Side-chain preferences of an antibody Fv designed against ribosomal RNA small subunit methyltransferase G

The starting design is an antibody Fv that lies across strands, helices and an adjoining loop of bacterial ribosomal RNA small subunit methyltransferase G. All structures are predicted, and effects on binding are computed from their interfaces rather than measured.

Target: MREVVRQAALTATLRRAQVLGYIGTGDIGKYIHHAQAHLQAARPTPNSKWCDLGSGGGLPGLLVALERPDLELTLIDRSVARAKFLENALREIGAAENVEVVTGDASEVAHNPLYRARYDGVFSRSFGPPSATVECAVALLSRGGRLVVSEPPEPSEERWPSGPLGALGFEKLTVVEGPPRFVTMSLANFPESGVPRKWARIRKKPLF

Starting design: VH: QVQLQESGPGLVKPSQTLSLTCSFSGFSFTTGLNKIGWIRQPSGKGLEWLAYIHGDGNTLYNPSLKSRLTISKDTSKNQVSLKITSVTAADTAVYFCARVRAGYLIYWGQGTLVTVSS VL: DIQMTQSTSSLSASVGDRVTITCRASQRISDKLAWYQQKPGKAVKLLIYYASTLQSGVPSRFSGSGSGTDYTLTISSLQQEDFATYFCQQALSLPPTFGQGTKLEIK

Folding the sequences together gives this model.
Amino acid sequence: MREVVRQAALTATLRRAQVLGYIGTGDIGKYIHHAQAHLQAARPTPNSKWCDLGSGGGLPGLLVALERPDLELTLIDRSVARAKFLENALREIGAAENVEVVTGDASEVAHNPLYRARYDGVFSRSFGPPSATVECAVALLSRGGRLVVSEPPEPSEERWPSGPLGALGFEKLTVVEGPPRFVTMSLANFPESGVPRKWARIRKKPLF
Amino acid sequence: QVQLQESGPGLVKPSQTLSLTCSFSGFSFTTGLNKIGWIRQPSGKGLEWLAYIHGDGNTLYNPSLKSRLTISKDTSKNQVSLKITSVTAADTAVYFCARVRAGYLIYWGQGTLVTVSS
Amino acid sequence: DIQMTQSTSSLSASVGDRVTITCRASQRISDKLAWYQQKPGKAVKLLIYYASTLQSGVPSRFSGSGSGTDYTLTISSLQQEDFATYFCQQALSLPPTFGQGTKLEIK
Repeated sequence: MREVVRQAALTATLRRAQVLGYIGTGDIGKYIHHAQAHLQAARPTPNSKWCDLGSGGGLPGLLVALERPDLELTLIDRSVARAKFLENALREIGAAENVEVVTGDASEVAHNPLYRARYDGVFSRSFGPPSATVECAVALLSRGGRLVVSEPPEPSEERWPSGPLGALGFEKLTVVEGPPRFVTMSLANFPESGVPRKWARIRKKPLF
Repeated sequence: QVQLQESGPGLVKPSQTLSLTCSFSGFSFTTGLNKIGWIRQPSGKGLEWLAYIHGDGNTLYNPSLKSRLTISKDTSKNQVSLKITSVTAADTAVYFCARVRAGYLIYWGQGTLVTVSS
Repeated sequence: DIQMTQSTSSLSASVGDRVTITCRASQRISDKLAWYQQKPGKAVKLLIYYASTLQSGVPSRFSGSGSGTDYTLTISSLQQEDFATYFCQQALSLPPTFGQGTKLEIK
């Protein structure tokens, strides 16, 4: 009974996200399935700390919060309007106490000691180009932490070059075959203290 | 029904160690998402942040006071403790604990006055 | 450290008045600003976070505005229970820093 009510609340929340333009106009069921697959690809250990980078209309973040209430989850989005939507959504699905919403630019948030190097894992779905995604995510991860990125169905292997990823501190690049498709990588070494660079620099001179 | 309550000695002599306790209820402090902070307010002056502690035990200190501060938790008792060594009259203040969310102090205790005097 | 300045230390007003309280940061803080209400002997209460977002349970007569370095708390129609001291706080960086406070008194 309670789980059925929470699932209905999630569906209603995602329909509202569509009306607001925070997620696409496609089938809600497919969006939920994609978020479930993202969580399965991540395989978070019990009670671990995860971040949804650029959470947007709340995918995968809201689904993860509902399905894994044991996880310590942070949703980061730069938009005030989307962040407020996420806070309201978390209350409606009954997950507000186990989830923190942080409004801000990920490149700024990752320099705050409250968040830097704190996470066992980072979800990323449609955050930005691969280079921007890894630069922002690497600073949030603890040693051995994993980045799990949503991939397009027909990606080139050139999207994730081992040289630049190794220079940032990543290793163990793995593809989770789909559909839907994901890429995972693990943090072996912490990046330099200046990483991530300011957002304008990341965009103007991407690492790859 | 989040509640936090500070307790402390009221009066401490100079050079001694000030020990404060924050007792809390209404939320879990076993995960790293929940954070508790200590803030103080000297009479007629502004608020000063002292330290944060995460539910997983990670700590952050005000750099100007770091050598004198120790924050710790006892999860079984729902308590967070703060110690300040080698106190002087400058440490006379009302001391608050607060639950922290996204860098904001969302629930505060009522505060406890500590006076440092001979 | 980012300094927060509330230039007005005390303000007199009557029930029903519209009141504004200002806060200035020494550098841009990306709207990471909170407003708090403090009454003697009571727990401090969060009113506004992220410059303009109303905390749950706070009356709608409270609002926040501003950007960059300059921020404002507004009480649209002052009530008897609103006489208190109000502080701003920046949450962009550590240490978190606070304004000196503005005491709102009965005229």

Numbering is sequential along each chain; binder residues are labelled VH or VL, and unlabelled residues belong to the target. VH Leu33 rests against Glu72, Asn98 and Val99, while VH Gly32 and VH Ala102 make backbone hydrogen bonds to Glu72 and Glu100, respectively. Both chains gather around Pro113 and Leu114, and VL tyrosines reach Val80, Glu87 and Thr103.

1. With the starting design as the baseline, VH A102S with VL A91S sharply lowers predicted affinity. Originally VH Ala102 bonds to Glu100 and VL Ala91 grazes Asn112. The variant cannot be placed reliably, so contacts do not explain why two added hydroxyls cost so much.

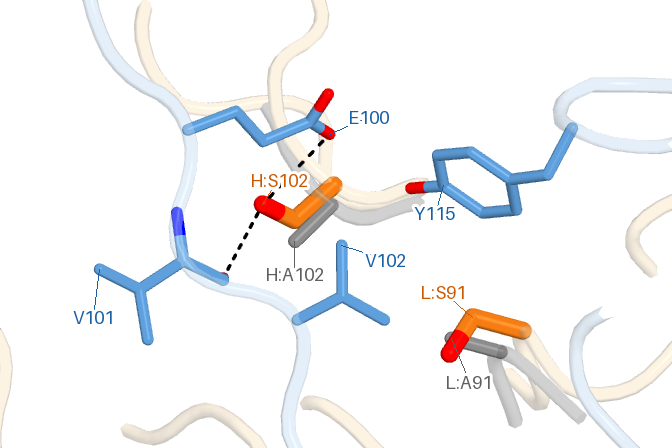
VH A102S and VL A91S with target Glu100 and Tyr115; old side chains are gray, new ones orange and target residues blue. Each close-up shows one of several predicted models, with close polar atoms joined by dashes; a bond that most other predictions lack is treated as absent in the text.

2. When VH K35I and VH L60Y are introduced, the modelled complex is tighter, and both are carried forward. VH Ile35 gives up a salt bridge to Glu100 but stays against Leu114. VH Tyr60 also packs there, adding hydrogen bonds to Arg118 and the Pro113 backbone. Some neighbouring packing is lost, but uncharged surroundings may suit the hydrophobic Leu114.

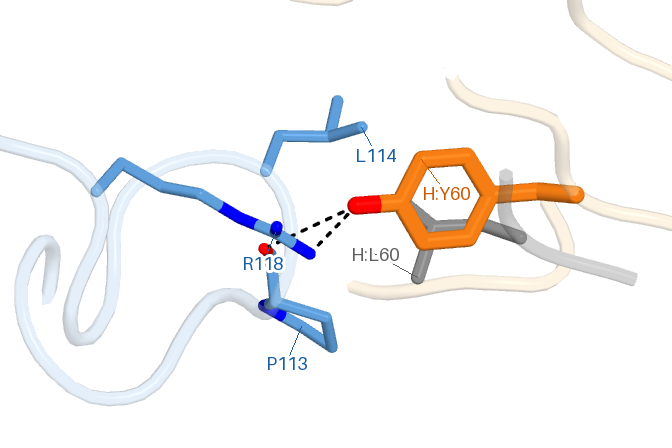
VH L60Y with target Pro113, Leu114 and Arg118.

3. The computed outcome of VL Y50K with VL L94K is a greatly destabilized complex. VL Tyr50 had covered Val80 and Thr103, and VL Leu94 had brushed Leu114. No dependable pose emerges; charged lysines are plausibly poor partners for these largely nonpolar surfaces.

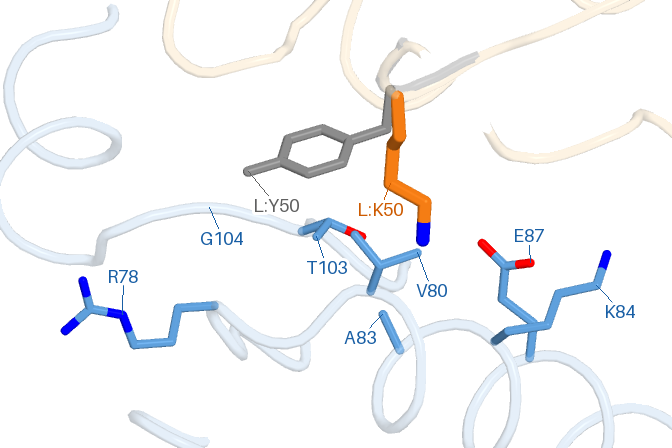
VL Y50K laid onto the earlier pose, with target Val80, Lys84 and Thr103.

4. According to the model, VH L33Q with VL S30H likely diminishes binding severely. The mutations replace a leucine lying on Glu72, Asn98 and Val99 and a serine bonded to Glu108. The new arrangement is uncertain, and either replacement could be responsible.

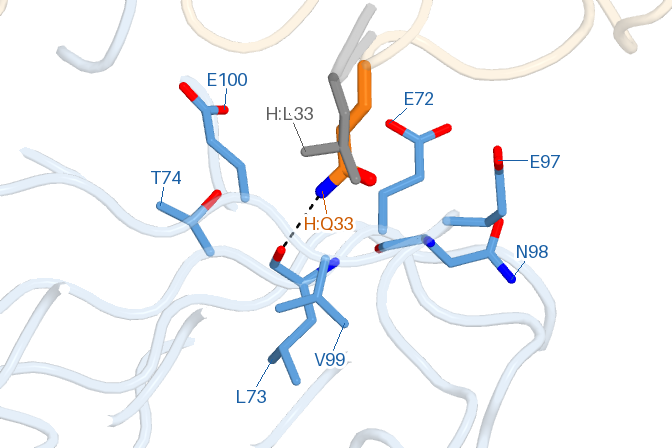
VH L33Q with target Glu72, Asn98 and Val99.

5. Per the model, VH A102N with VH G103M probably impairs recognition. VH Asn102 keeps the backbone bond to Glu100, packs against Glu100 and Val102, and bonds to Tyr115 and the Val101 backbone. VH Met103 reaches Leu114, whereas glycine only skimmed Tyr115. These gains do not explain the decline; the loop may need glycine's flexibility.

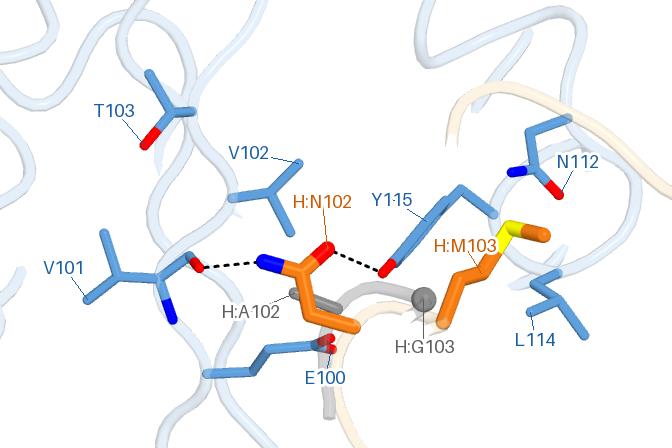
VH A102N and VH G103M with target Glu100, Val101, Leu114 and Tyr115.

6. Carrying VH D56E and VH R99M, the Fv is predicted to bind more readily, and both mutations are kept. Aspartate paired only with Lys49, but the longer VH Glu56 also reaches Arg118, despite approaching the like-charged Glu72. VH Met99 forfeits a salt bridge to Glu97, while VH Tyr52 regains Leu114. Glutamate's reach is a plausible, though not isolated, source of the gain.

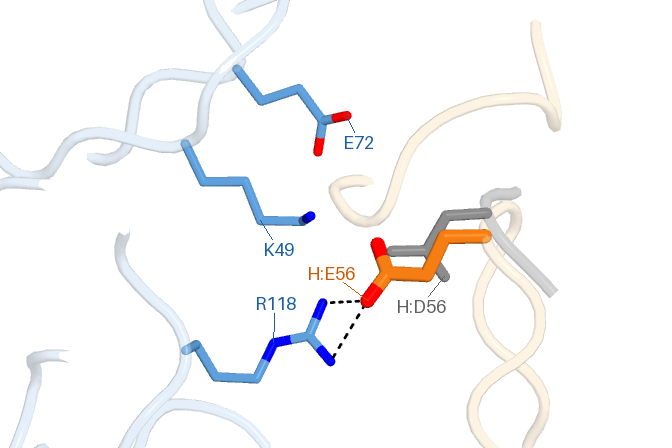
VH D56E with target Lys49, Glu72 and Arg118.

7. Against the best design so far, VH H54F with VL K32N keeps predicted affinity near baseline, and neither is adopted here. VH Phe54 settles on Leu114 and Arg118, which histidine scarcely reached, while VL Asn32 loses lysine's hydrogen bond to the Thr103 backbone. The effects may cancel, or both may be small.

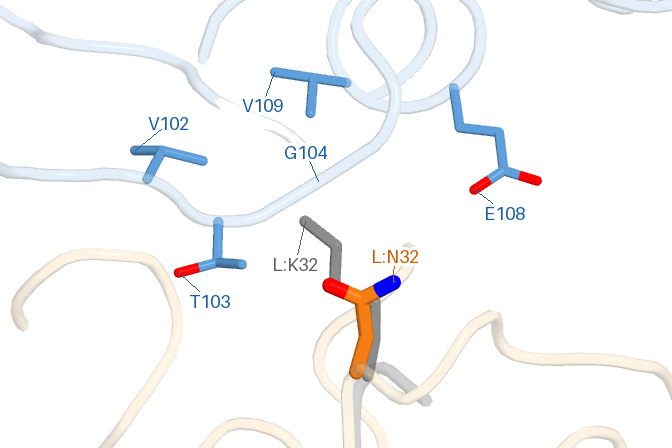
VL K32N with target Thr103 and Glu108.

8. When VH G32N and VH I35A are introduced, the predicted complex is far weaker, with no trustworthy pose. Asparagine may disturb the backbone geometry that lets VH Gly32 bond to Glu72, and alanine may be too short to replace VH Ile35 against Leu114.

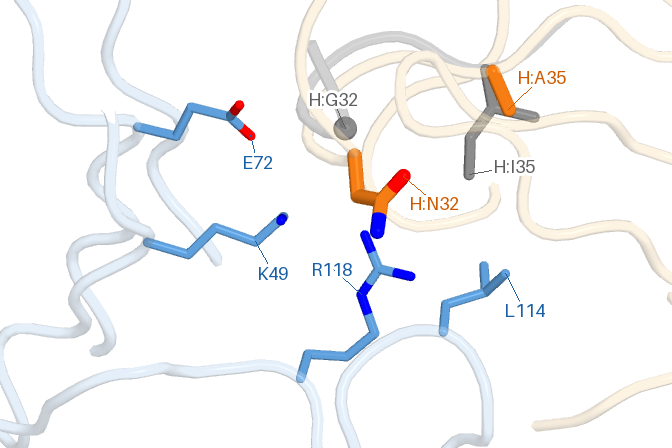
VH G32N and VH I35A laid onto the earlier pose, with target Glu72 and Leu114.

9. The computed outcome of VL K32N with VL A91M is an essentially unchanged complex, and the variant is set aside. The bond to the Thr103 backbone again disappears, and VL Met91, although larger than alanine, still only grazes Asn112.

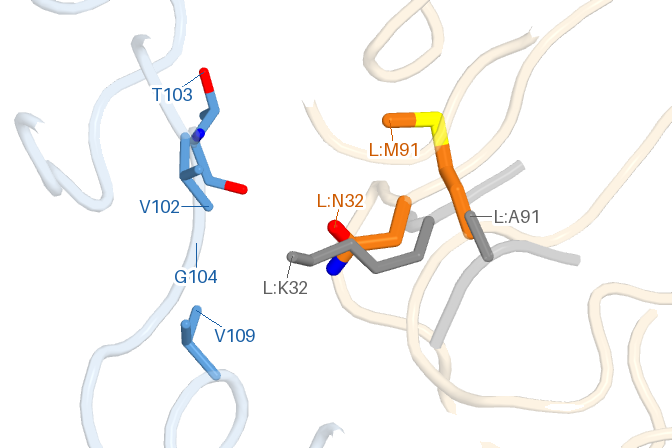
VL K32N and VL A91M with target Thr103 and Val109.

10. The model suggests that VL K32N with VL A91T likely enhances binding, and both are retained. VL Asn32 again lacks the Thr103 bond, VL Thr91 remains marginal at Asn112, and VH Leu33 gains packing on Glu100. Only VL position 91 differs from the preceding variant, so threonine is favored over methionine, although its own contacts do not show why.

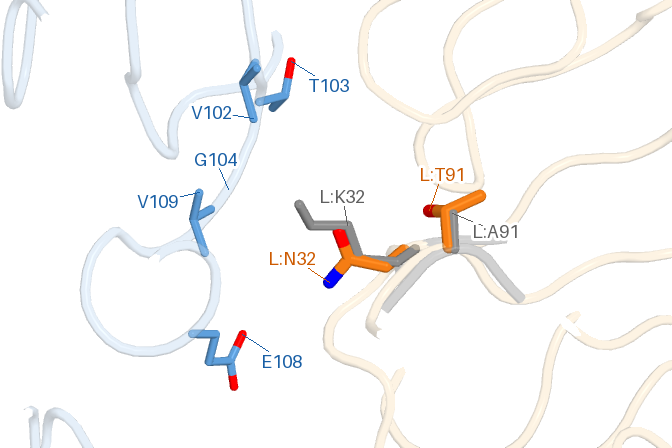
VL K32N and VL A91T with target Thr103, Glu108 and Val109.

11. Per the model, VL L92Y with VL L94I probably impairs recognition severely. VL Leu92 had packed against Glu108 and made a backbone bond to Asn112; tyrosine hardly engages either. VL Ile94 keeps Leu114 but loses Pro113. Shape therefore seems to matter here as well as hydrophobicity.

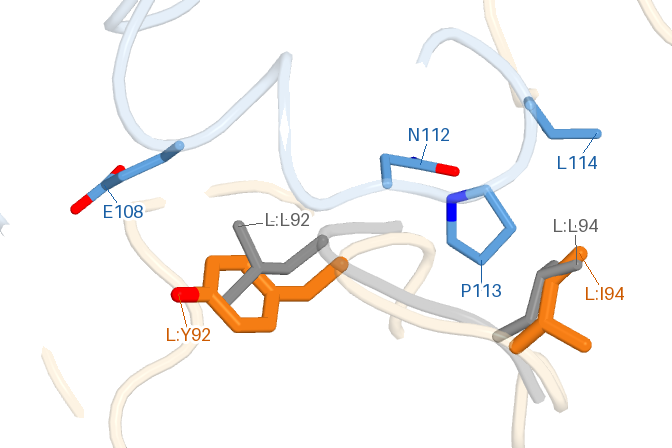
VL L92Y and VL L94I with target Glu108, Asn112, Pro113 and Leu114.

12. With VH A102M and VL Y49K, the Fv is expected to bind far less readily, and its placement is unresolved. Methionine may crowd the backbone contact of VH Ala102 with Glu100. Lysine could in principle pair with Glu87, but it replaces a tyrosine that both packed against and hydrogen-bonded to that residue.

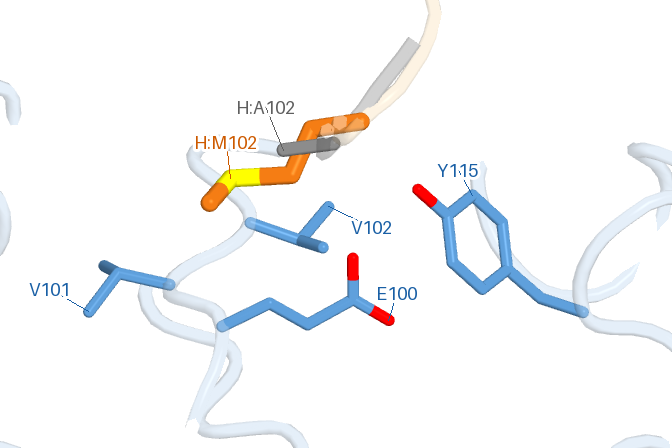
VH A102M laid onto the earlier pose, with target Glu100, Val102 and Tyr115.

13. Relative to the best design so far, VH Y60E with VL Y49W greatly lowers predicted affinity. No reliable structure results. Glutamate would put a charge where VH Tyr60 covered Pro113 and Leu114, and tryptophan lacks the hydroxyl that VL Tyr49 can offer Glu87.

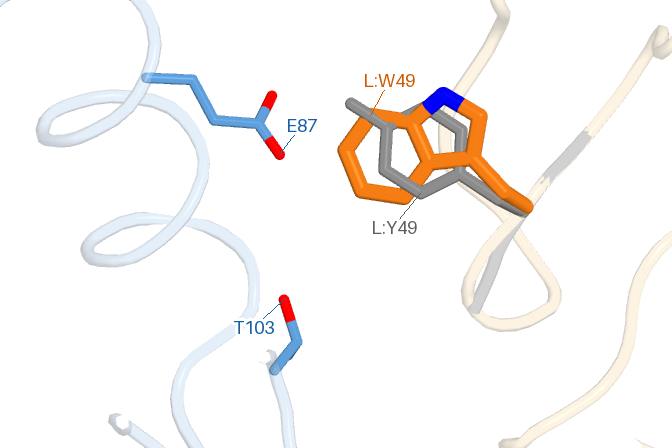
VL Y49W laid onto the earlier pose, with target Glu87 and Thr103.

14. When VH A102Y and VL Y49F are introduced, the modelled complex is much weaker and its geometry doubtful. Phenylalanine preserves the ring but cannot make the hydrogen bond to Glu87, while VH Tyr102 may be too bulky beside Glu100. The two effects cannot be separated.

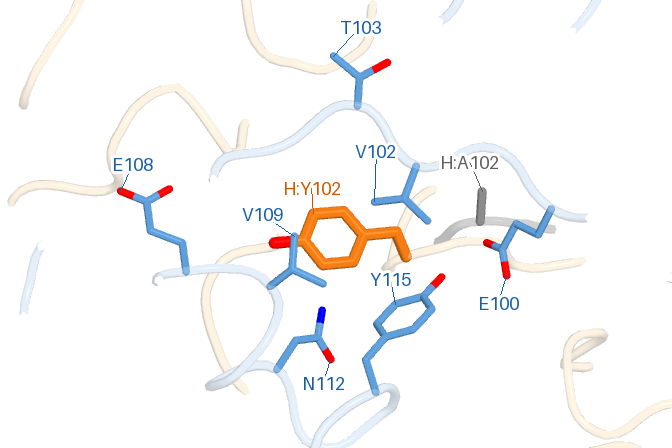
VH A102Y with target Glu100, Val102 and Tyr115.

15. The computed outcome of VH M99R with VL T53S is a more stable complex, and both are carried forward. The restored VH Arg99 forms a salt bridge with Glu97, and VH Arg101 trades its bond to that residue's backbone for another salt bridge. VL Ser53 no longer brushes Lys84, which now bonds to VL Tyr49 and the VL Leu54 backbone, perhaps because serine leaves more room. Either site could supply the gain.

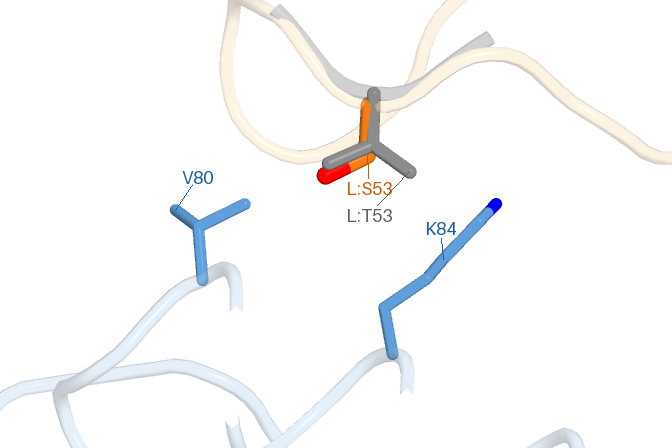
VL T53S with target Val80 and Lys84.

16. From what the model says, VH H54F with VH Y60L likely has little effect on binding, and neither is kept. VH Phe54 exchanges a hydrogen bond to Arg118 for packing on Leu114, while VH Leu60 holds Pro113 but releases Leu114, as does VH Ile35. Coverage of this loop appears to be redistributed rather than improved.

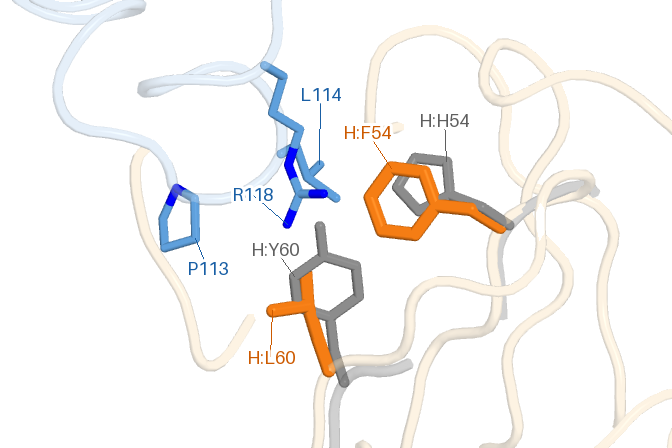
VH H54F and VH Y60L with target Pro113, Leu114 and Arg118.

17. Per the model, VH R101K with VL Y49R probably impairs recognition. VH Arg101 had engaged Glu97 and the backbones of Ala96 and Val99; lysine, with fewer hydrogen-bond donors, keeps none of these bonds. VL Arg49 gains a salt bridge to Glu87 but loses tyrosine's packing there and its bond to Lys84.

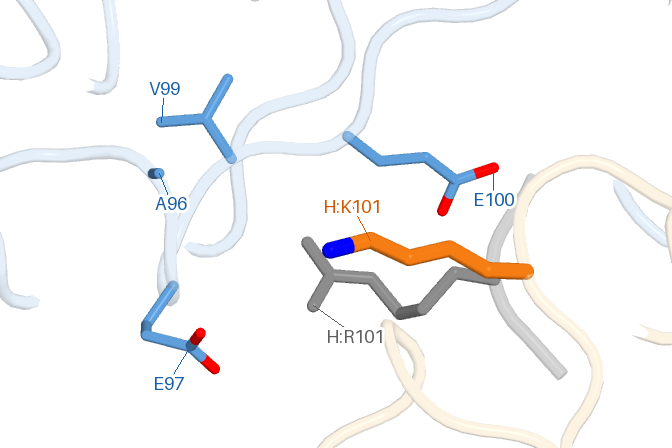
VH R101K with target Ala96, Glu97 and Val99.

Variant 15 is the best overall, with a confidently modelled interface and far better predicted binding than the start. It carries K35I, D56E and L60Y in VH, and K32N, T53S and A91T in VL.

Final design: VH: QVQLQESGPGLVKPSQTLSLTCSFSGFSFTTGLNIIGWIRQPSGKGLEWLAYIHGEGNTYYNPSLKSRLTISKDTSKNQVSLKITSVTAADTAVYFCARVRAGYLIYWGQGTLVTVSS VL: DIQMTQSTSSLSASVGDRVTITCRASQRISDNLAWYQQKPGKAVKLLIYYASSLQSGVPSRFSGSGSGTDYTLTISSLQQEDFATYFCQQTLSLPPTFGQGTKLEIK

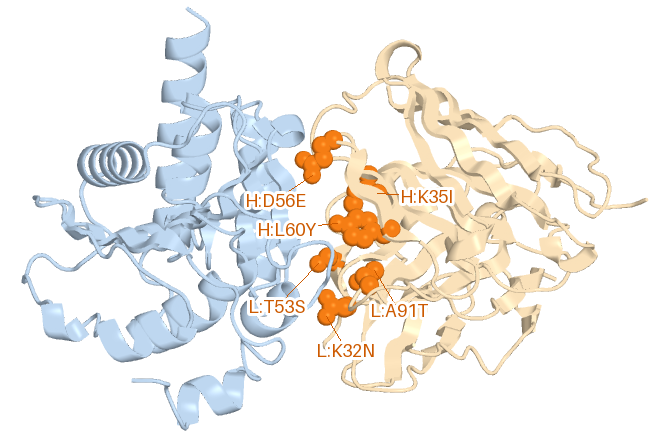
The final complex, with the target pale blue, the binder pale orange and side chains that differ from the start as orange spheres.

The predictions favor nonpolar cover for Pro113 and Leu114, supplied by VH Ile35, VH Tyr52, VH Tyr60 and VL Leu94. They also favor long, complementary charges: VH Glu56 for Lys49 and Arg118, and VH Arg99 and VH Arg101 for Glu97. Along the target's strands, small VH Gly32 and VH Ala102 provide backbone bonds and VH Leu33 provides packing. VL Tyr49 offers a ring and hydroxyl at Lys84 and Glu87, VL Tyr50 covers Val80 and Thr103, and VL Leu92 holds its backbone against Asn112.

Because mutations come in pairs, most individual preferences remain inferences. Within that limit, the predictions disfavor charges on the nonpolar patches, reshaping VL Leu92 and VL Leu94, and replacing VH Gly32, VH Leu33, VH Ala102 or VL Tyr49, even where the substitute promises additional contacts.